The starting design is an 84-residue minibinder that lays two helices against the DNA-packaging protein of Butyribacter intestini. All structures and binding outcomes described here are predicted by computer, not measured.

Target sequence: MAEITSKHRILCGLDSNDTSEDDVLSVYLKKAQNKVVKARYPFGCTDIQREETLDSYSENVDGLLVHYYNKIGADNETAHSDSGTSRTYMKDSDFLDDIVPVADVVL

Starting design: SNLSSKEMEEYLERIEKREKIRKELIKQFSISLKNIMKLMDKLSDLVKSGASKEEIEDVYSKIIMHMAVMIMQLEKLEKNLNDQ

A model of the two together, with the target as the first chain:
């Protein structure tokens, strides 16, 4: 389950106690977690393997969360104030490059 | 070049991390091959014993999944070696 903490809010530039965007952050956190786990175990994993992966790659999860949150902000700003410069060059895969797919295929 | 001492340390840390990832990719690829070899032995045993089609297809599917993982590992290895 993807619970939003004060760390997640601070990483995204919000006040630690401001819960007004927790629903949006929760959607992005879950997406980030699923991407990281899928990069490690393309064909599924146990709950234990999932938790170990999320613990080991917490920085990748955090980076993807911030990426998703900032991408929405950048897209909105680009649509209204862009003078020919793209603000978001990074792809999801850029945050997954250092994750090594594991040989274990459970399913 | 004219890198500061701190910038040189950060550069060396990035190179070291990239080398650790490469070594882990090679290790996981080797394990994937070993897993395929074990599954091929199991497939041979199932055929000799007259196992069901379902059992044989299950093992075959797992072999295919390990091959797919190895392709993903090789793609990441190529990117790691190209330093891009």
């Amino acid at each position: 389950m993807a619970e939003i903490t004060s760390k997640h809010r601070i990483l995204c530039g919000l006040d630690s106690n401001d819960t007004s965007e927790d629903d949006v952050l929760s959607v992005y956190l879950k997406k980030a977690q699923n991407k990281v786990v899928k990069a490690r175990y393309p064909f599924g994993c146990t709950d234990i393997q999932r938790e170990e992966t999320l613990d080991s790659y917490s920085e990748n999860v955090d980076g993807l969360l911030v990426h998703y949150y900032n991408k929405i902000g950048a897209d909105n700003e680009t649509a209204h104030s862009d003078s020919g410069t793209s603000r978001t060059y990074m792809k999801d895969s850029d945050f997954l490059d250092d994750i090594v797919p594991v040989a274990d295929v459970v399913l | 070049s004219n890198l500061s001492s701190k910038e040189m340390e950060e550069y060396l840390e990035r190179i070291e991390k990239r080398e650790k990832i490469r070594k882990e990719l090679i290790k996981q690829f080797s394990i994937s091959l070993k897993n395929i070899m074990k599954l091929m032995d199991k497939l041979s045993d199932l055929v000799k014993s007259g196992a069901s089609k379902e059992e044989i297809e299950d093992v075959y599917s797992k072999i295919i999944m390990h091959m797919a993982v190895m392709i993903m590992q090789l793609e990441k290895l190529e990117k790691n070696l190209n330093d891009q």

The binder mainly engages the target's C-terminal stretch, from L96 to L107, and a loop carrying P42 and F43. On the first helix, K17 and I21 meet target D98, while E24, L25 and Q28 gather around target V100. On the second, M65, A68, V69 and M72 cover the target's P42 and F43, and H66, Q73 and K76 hydrogen-bond to its backbone. Binder K79 forms a salt bridge with target D97. Each variant is made from, and compared with, the parent sequence, meaning the best design up to that point.

The first variant is L25I+H66W+Q73R. In the parent, L25 rests on target V100, H66 touches V105 and bonds to the A103 backbone, and Q73 lies against P101 and bonds to its backbone. With these changes, the modelled complex seems far more loosely bound. No reliable placement of the binder emerges, so the new contacts are unknown. The bulkier tryptophan and arginine may disrupt the backbone bonds, but no single change can be blamed.

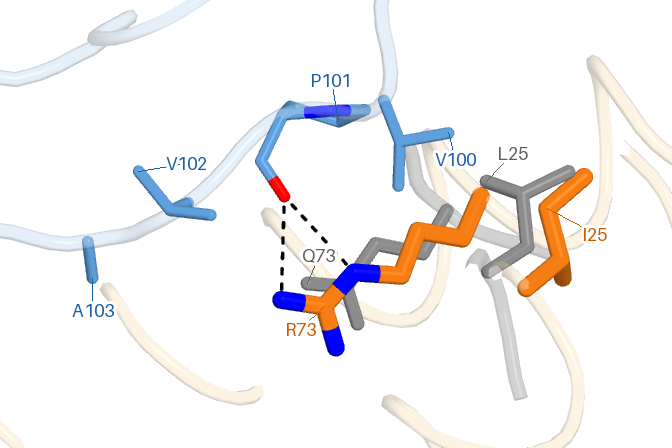
Q73R and L25I beside target V100, P101, V102 and A103, with old side chains gray, new ones orange and target residues blue. These views use one predicted model apiece and draw its polar contacts as dashes; a bond that most other predictions lack is treated as absent in the text.

M65Q replaces a second-helix methionine that touches target F43, V105 and L107. The predicted outcome is a gain of affinity, and this variant becomes the parent. Glutamine keeps only the F43 contact. Binder V69 gains target V102 and A103, and H66 now leans on A103, although Q28 and H66 lose their bonds to that residue's backbone and I31 loses touch with it. The benefit may come from this resettling of the target's tail more than from glutamine itself.

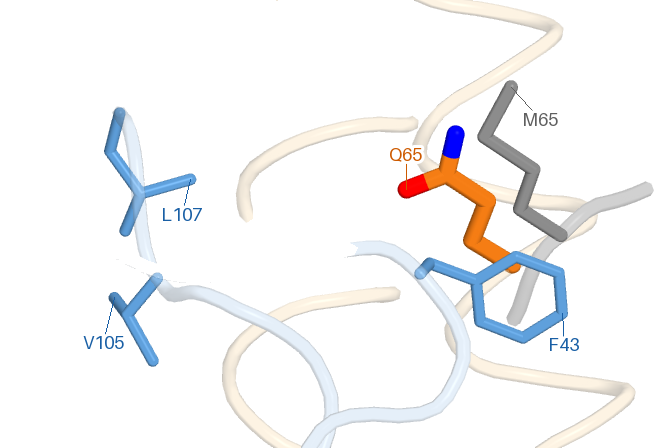
M65Q with target F43, V105 and L107.

Q28E puts a negative charge on a first-helix side chain lying against target V100 and V102. If it is introduced, the predicted verdict is essentially no change, so the parent stays. Glutamate touches the same valines, suggesting that the shape it shares with glutamine matters more here than charge.

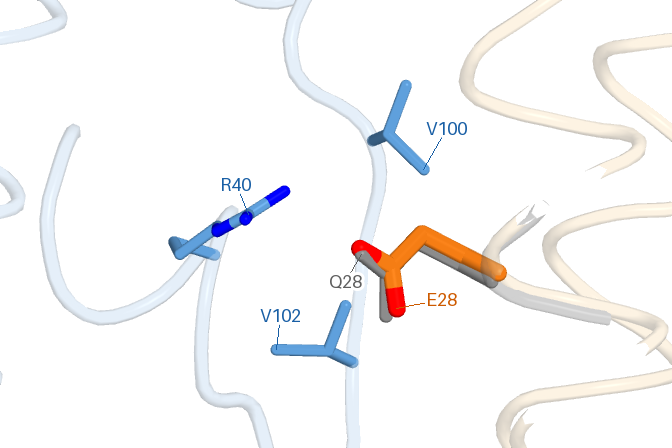
Q28E with target R40, V100 and V102.

I21V shortens the first-helix residue resting on target D98. This binder is predicted to bind about as strongly as the parent, which is retained. Valine still reaches D98, so isoleucine's extra carbon appears dispensable.

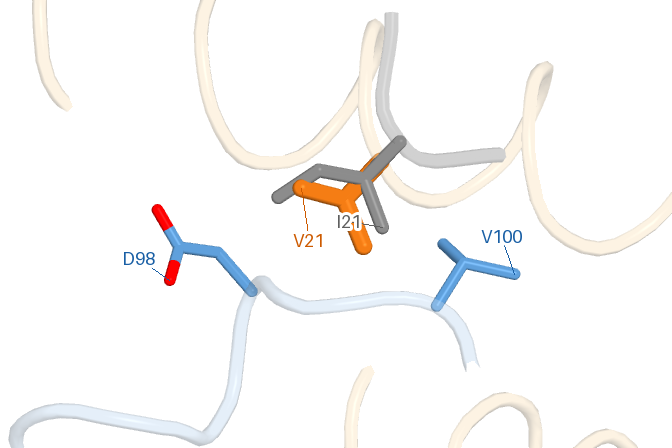
I21V with target D98 and V100.

E19A removes a first-helix charge that has no lasting contact with the target. With E19A, the modelled complex seems about as tightly bound, and the change is set aside. Alanine also stays clear of the target, and a new contact between binder M72 and target F43 brings no evident benefit.

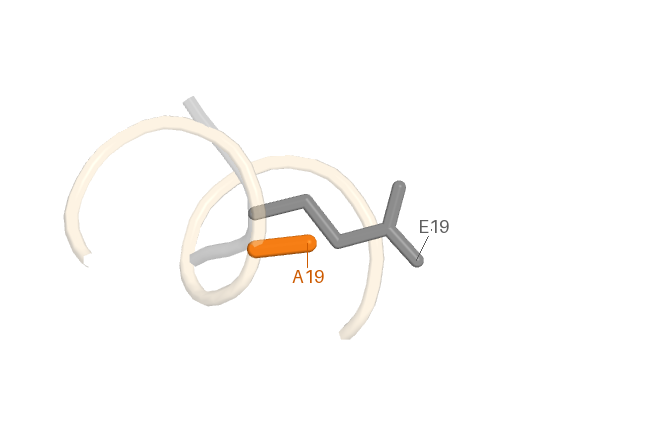
E19A, with no target residue near enough to be drawn.

K62I+Q65E+M72Y alters the second helix, where K62 grazes target V106, Q65 touches F43, and M72 covers P42 and P101. The prediction is a large loss of affinity, and the variant is discarded. I62 makes no stable contact, E65 remains on F43, and Y72 keeps P101 but loses P42. A rigid ring may fit between the prolines less well than flexible methionine, and a charge beside F43 may be costly, but these effects cannot be separated.

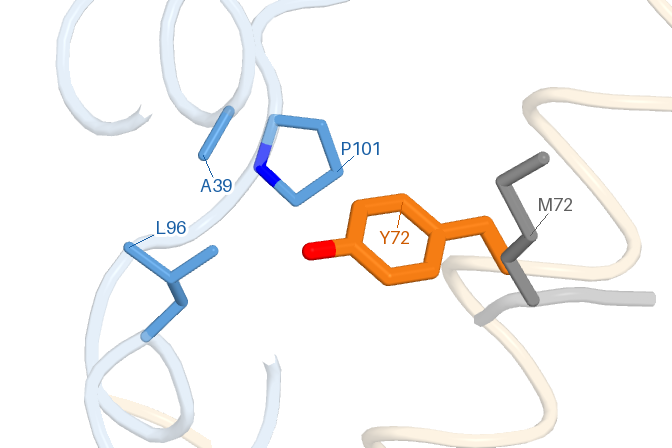
M72Y with target A39, L96 and P101, the old binder superimposed on the new pose.

K20E+K23I+Q73L changes two first-helix lysines that lie clear of the target, along with the glutamine bonded to the target's P101 backbone. The predicted verdict is impairment, and the parent stands. E20 and I23 remain out of contact, while L73 touches P101 but cannot hydrogen-bond through its side chain. Contacts near target A103 also shift from binder H66 and V69 toward Q28 and I31. The missing P101 bond is a plausible cause, though the lysine changes also make the binder more negative opposite an acidic stretch.

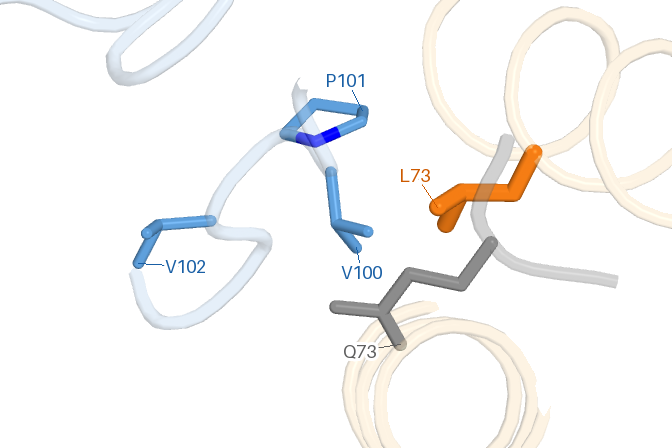
Q73L with target V100, P101 and V102.

V69M lengthens a central second-helix residue that contacts target F43, V102 and A103. This binder is expected to bind more weakly than the parent and is not kept. Methionine reaches P42 and P101 but gives up A103. Binder H66 also loses A103 and M72 loses P101, despite new backbone bonds from Q28 and K76. The longer side chain probably crowds its neighbours in a space that suits compact valine.

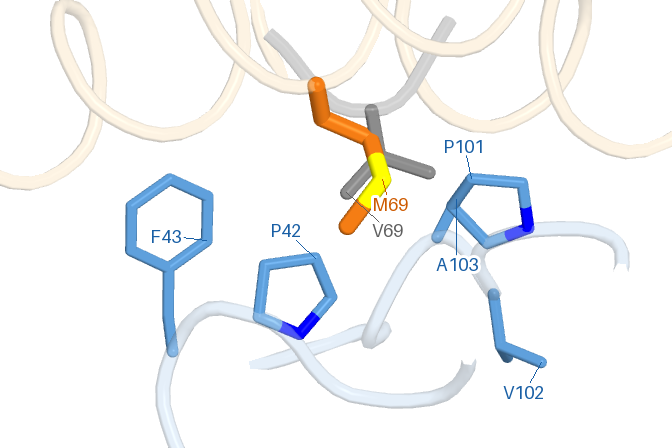
V69M with target P42, F43, P101, V102 and A103.

In I64V+H66N+A68I, all on the second helix, the original I64 has no persistent target contact, H66 leans on target A103, and A68 touches F43. The modelled complex seems about as tightly bound, leaving the parent in place. V64 stays out of contact, N66 only brushes A103, I68 sits on F43, and binder V69 gains P101. Either each change matters little or small gains and losses cancel.

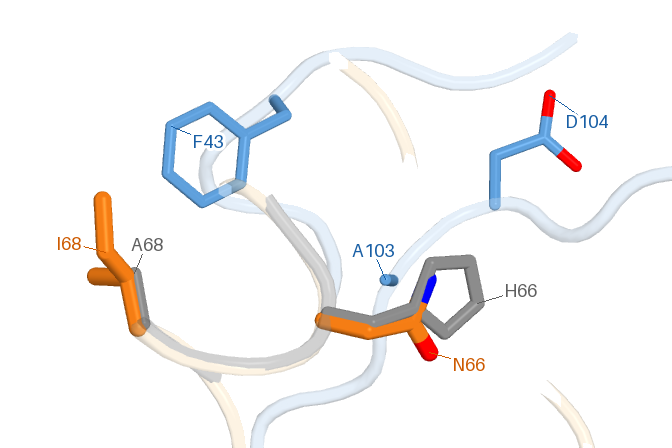
H66N and A68I with target F43, A103 and D104.

K17H+I21V+A68I involves the lysine that forms a salt bridge with target D98, the isoleucine that also touches D98, and the alanine on F43. The predicted outcome is a gain of affinity, and all three changes pass into the parent. H17 hydrogen-bonds to D98 in place of the salt bridge, while V21 and I68 keep their predecessors' partners. Binder V69 gains target P101, and K76 gains bonds to the L96 and I99 backbone. Since I21V was neutral alone and A68I appeared in a neutral variant, K17H is a tempting explanation, but it is not isolated and the combination may matter.

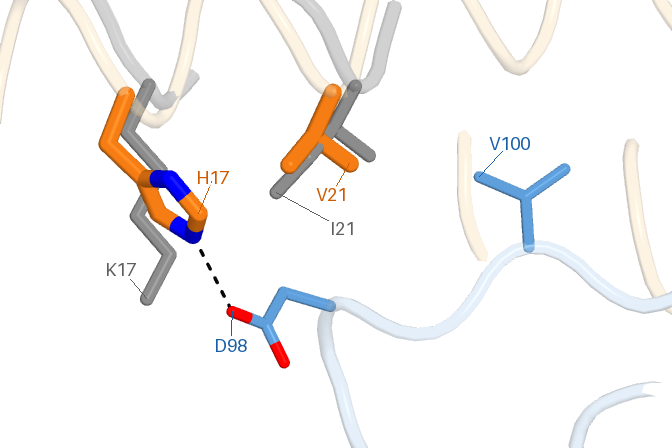
K17H and I21V with target D98 and V100.

Q65M restores the original methionine where glutamine touches target F43. The predicted verdict is no real change, so Q65 stays. Methionine now contacts only F43, without its earlier hold on V105 and L107. The advantage of glutamine thus seems to depend on the surrounding sequence.

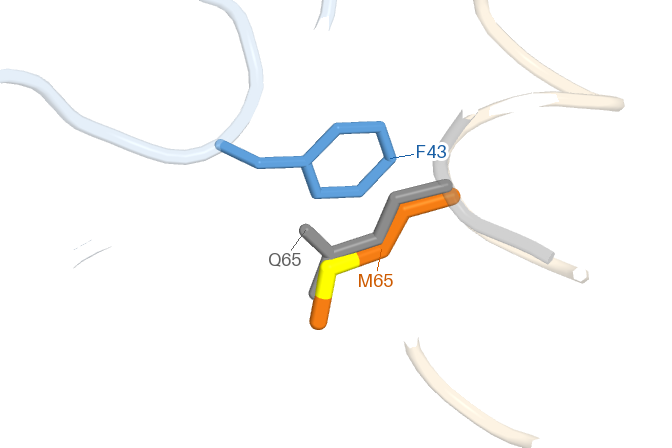
Q65M with target F43.

I68T places a smaller, more polar residue where isoleucine meets target F43. This binder is predicted to bind about as strongly as the parent and is not adopted. Threonine keeps the contact, and binder K79 settles against target D97. The ring apparently does not require a large hydrophobic partner at this position.

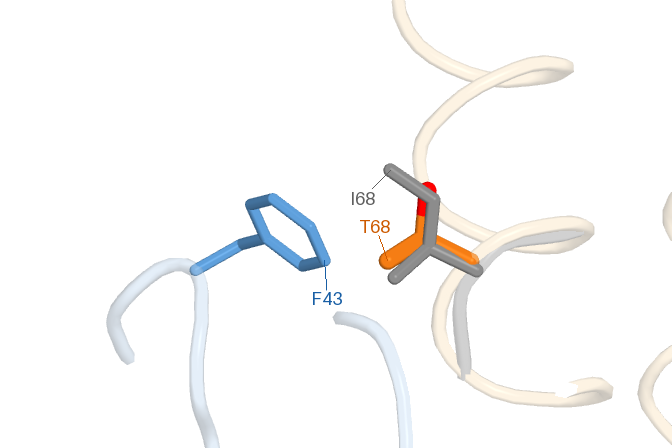
I68T with target F43.

V21T swaps a methyl for a hydroxyl in the side chain resting on target D98. With V21T, the modelled complex seems just about as tightly bound, and valine remains. Threonine touches D98 without adding a hydrogen bond. Like isoleucine and valine, it branches near the backbone, and that modest bulk may be sufficient.

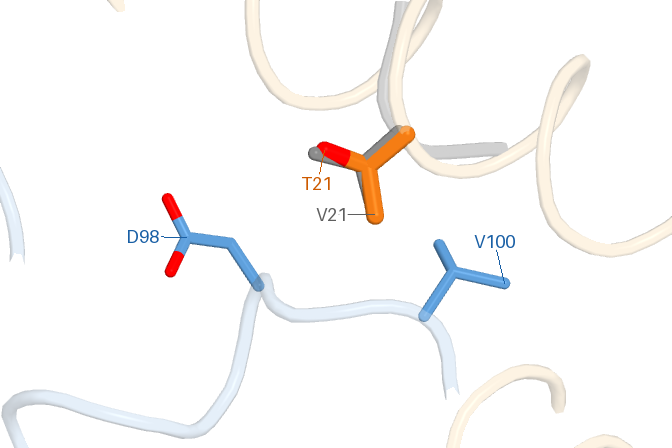
V21T with target D98 and V100.

I36V trims a first-helix residue with no sustained target contact. The prediction is no appreciable change in affinity, and the parent is kept. Valine likewise stays off the interface. Nearby, binder L39 picks up target L107, a contact at the very end of the chain that seems to add little.

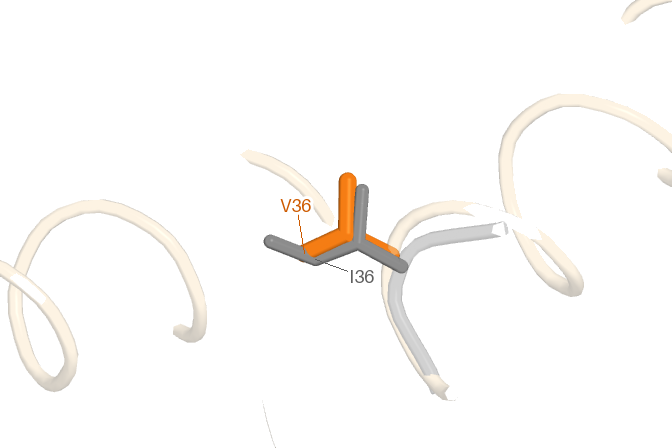
I36V, with no target residue close enough to be shown.

I68D brings an acidic side chain to the position where isoleucine lies on target F43. The predicted verdict is impairment, so I68 is retained. Aspartate still touches the ring, but binder M72 loses target P101 and K76 loses its bond to the D97 backbone. Since alanine, isoleucine and threonine are all accommodated here, the likely problem is the cost of shielding a charge from water against a nonpolar surface.

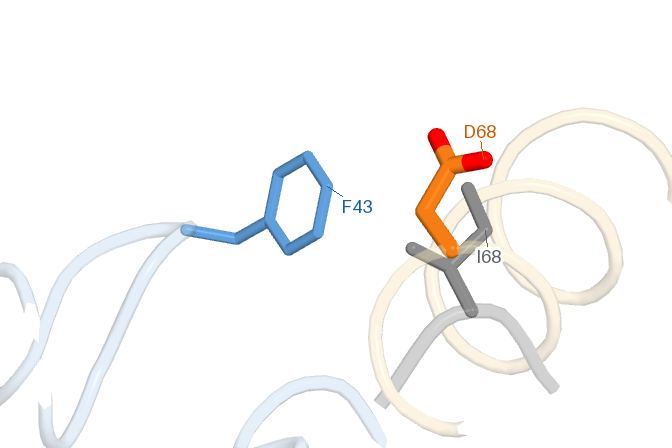
I68D with target F43.

E24K+L25A+Q65R changes two first-helix residues that cover target V100 and the second-helix glutamine on F43. This binder is predicted to bind much more weakly than the parent and is dropped. The pose shifts: A25 loses contact, K24 leaves V100 for the D98 backbone, and R65 touches F43 and A103, bonding to the latter's backbone. Binder H17 moves from target D98 to D97, and Q28 loses V102. Uncovering V100 may let the helix slide, although arginine could contribute too.

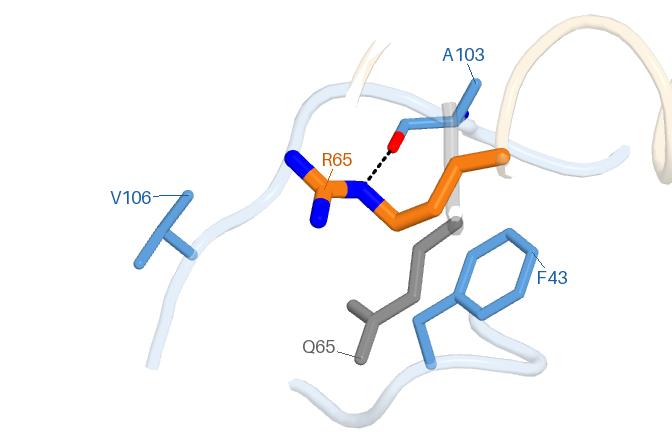
Q65R with target F43, A103 and V106.

Q65M+H66Y+K76Y alters the second helix. In the parent, Q65 touches target F43, H66 meets A103 and bonds to the D104 backbone, and K76 lies on P101 while bonding to the backbone of L96, D97 and I99. With these changes, the modelled complex seems far more loosely bound, and the parent stays. M65 adds A103, and Y66 reaches V105 and bonds to its backbone instead. Y76 lies on I99 and V100, keeping only the I99 bond. Because Q65M alone was neutral, suspicion falls on the tyrosines, particularly Y76, which cannot mimic an ammonium group donating to several carbonyls.

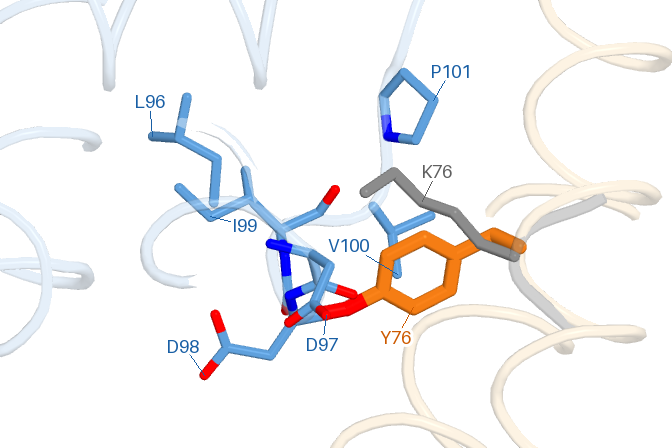
K76Y with target L96, D97, D98, I99, V100 and P101.

The best design overall is the starting sequence with K17H+I21V+M65Q+A68I. It is predicted to bind more strongly than the start, with a confidently modelled interface.

Final design: SNLSSKEMEEYLERIEHREKVRKELIKQFSISLKNIMKLMDKLSDLVKSGASKEEIEDVYSKIIQHMIVMIMQLEKLEKNLNDQ

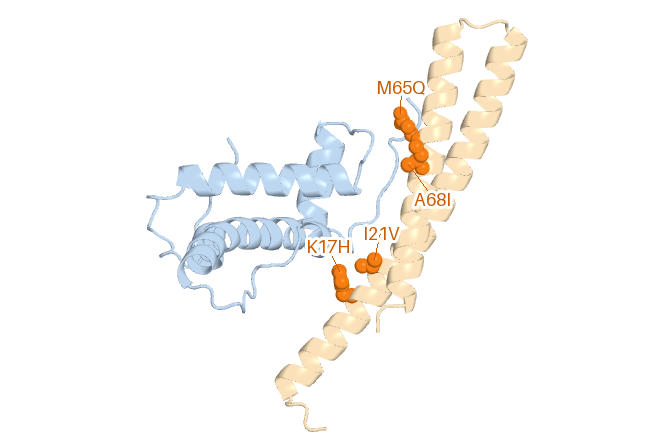
The whole final complex, with the target pale blue, the binder pale orange and side chains that differ from the start as orange spheres.

Taken together, the predictions favor a binder that covers the target's nonpolar loop residues while hydrogen-bonding to the backbone of its tail. At the centre, they favor compact V69 among target P42, F43 and P101 to A103, with flexible M72 across the prolines. Beside target F43, uncharged side chains are preferred: glutamine or methionine at 65, and isoleucine or threonine at 68. Binder Q73 and K76 supply the donors for the target backbone from L96 to P101, and E24 and L25 cover V100. Variants replacing any of these four fare worse, though always with other changes alongside. Target D98 is well served by H17 and a modest branched residue at 21, and D97 pairs with K79. Position 28 accepts glutamine or glutamate, and the changes at 19 and 36 make little difference.

The clearest things to avoid, according to the predictions, are aspartate at 68 and methionine at 69. Evidence from combined changes also argues against a charge at 65 and against tyrosine or tryptophan at 66, 72 or 76, as in the variants tried. Additional contacts appear to be worth little when they displace the packing and backbone bonds already in place.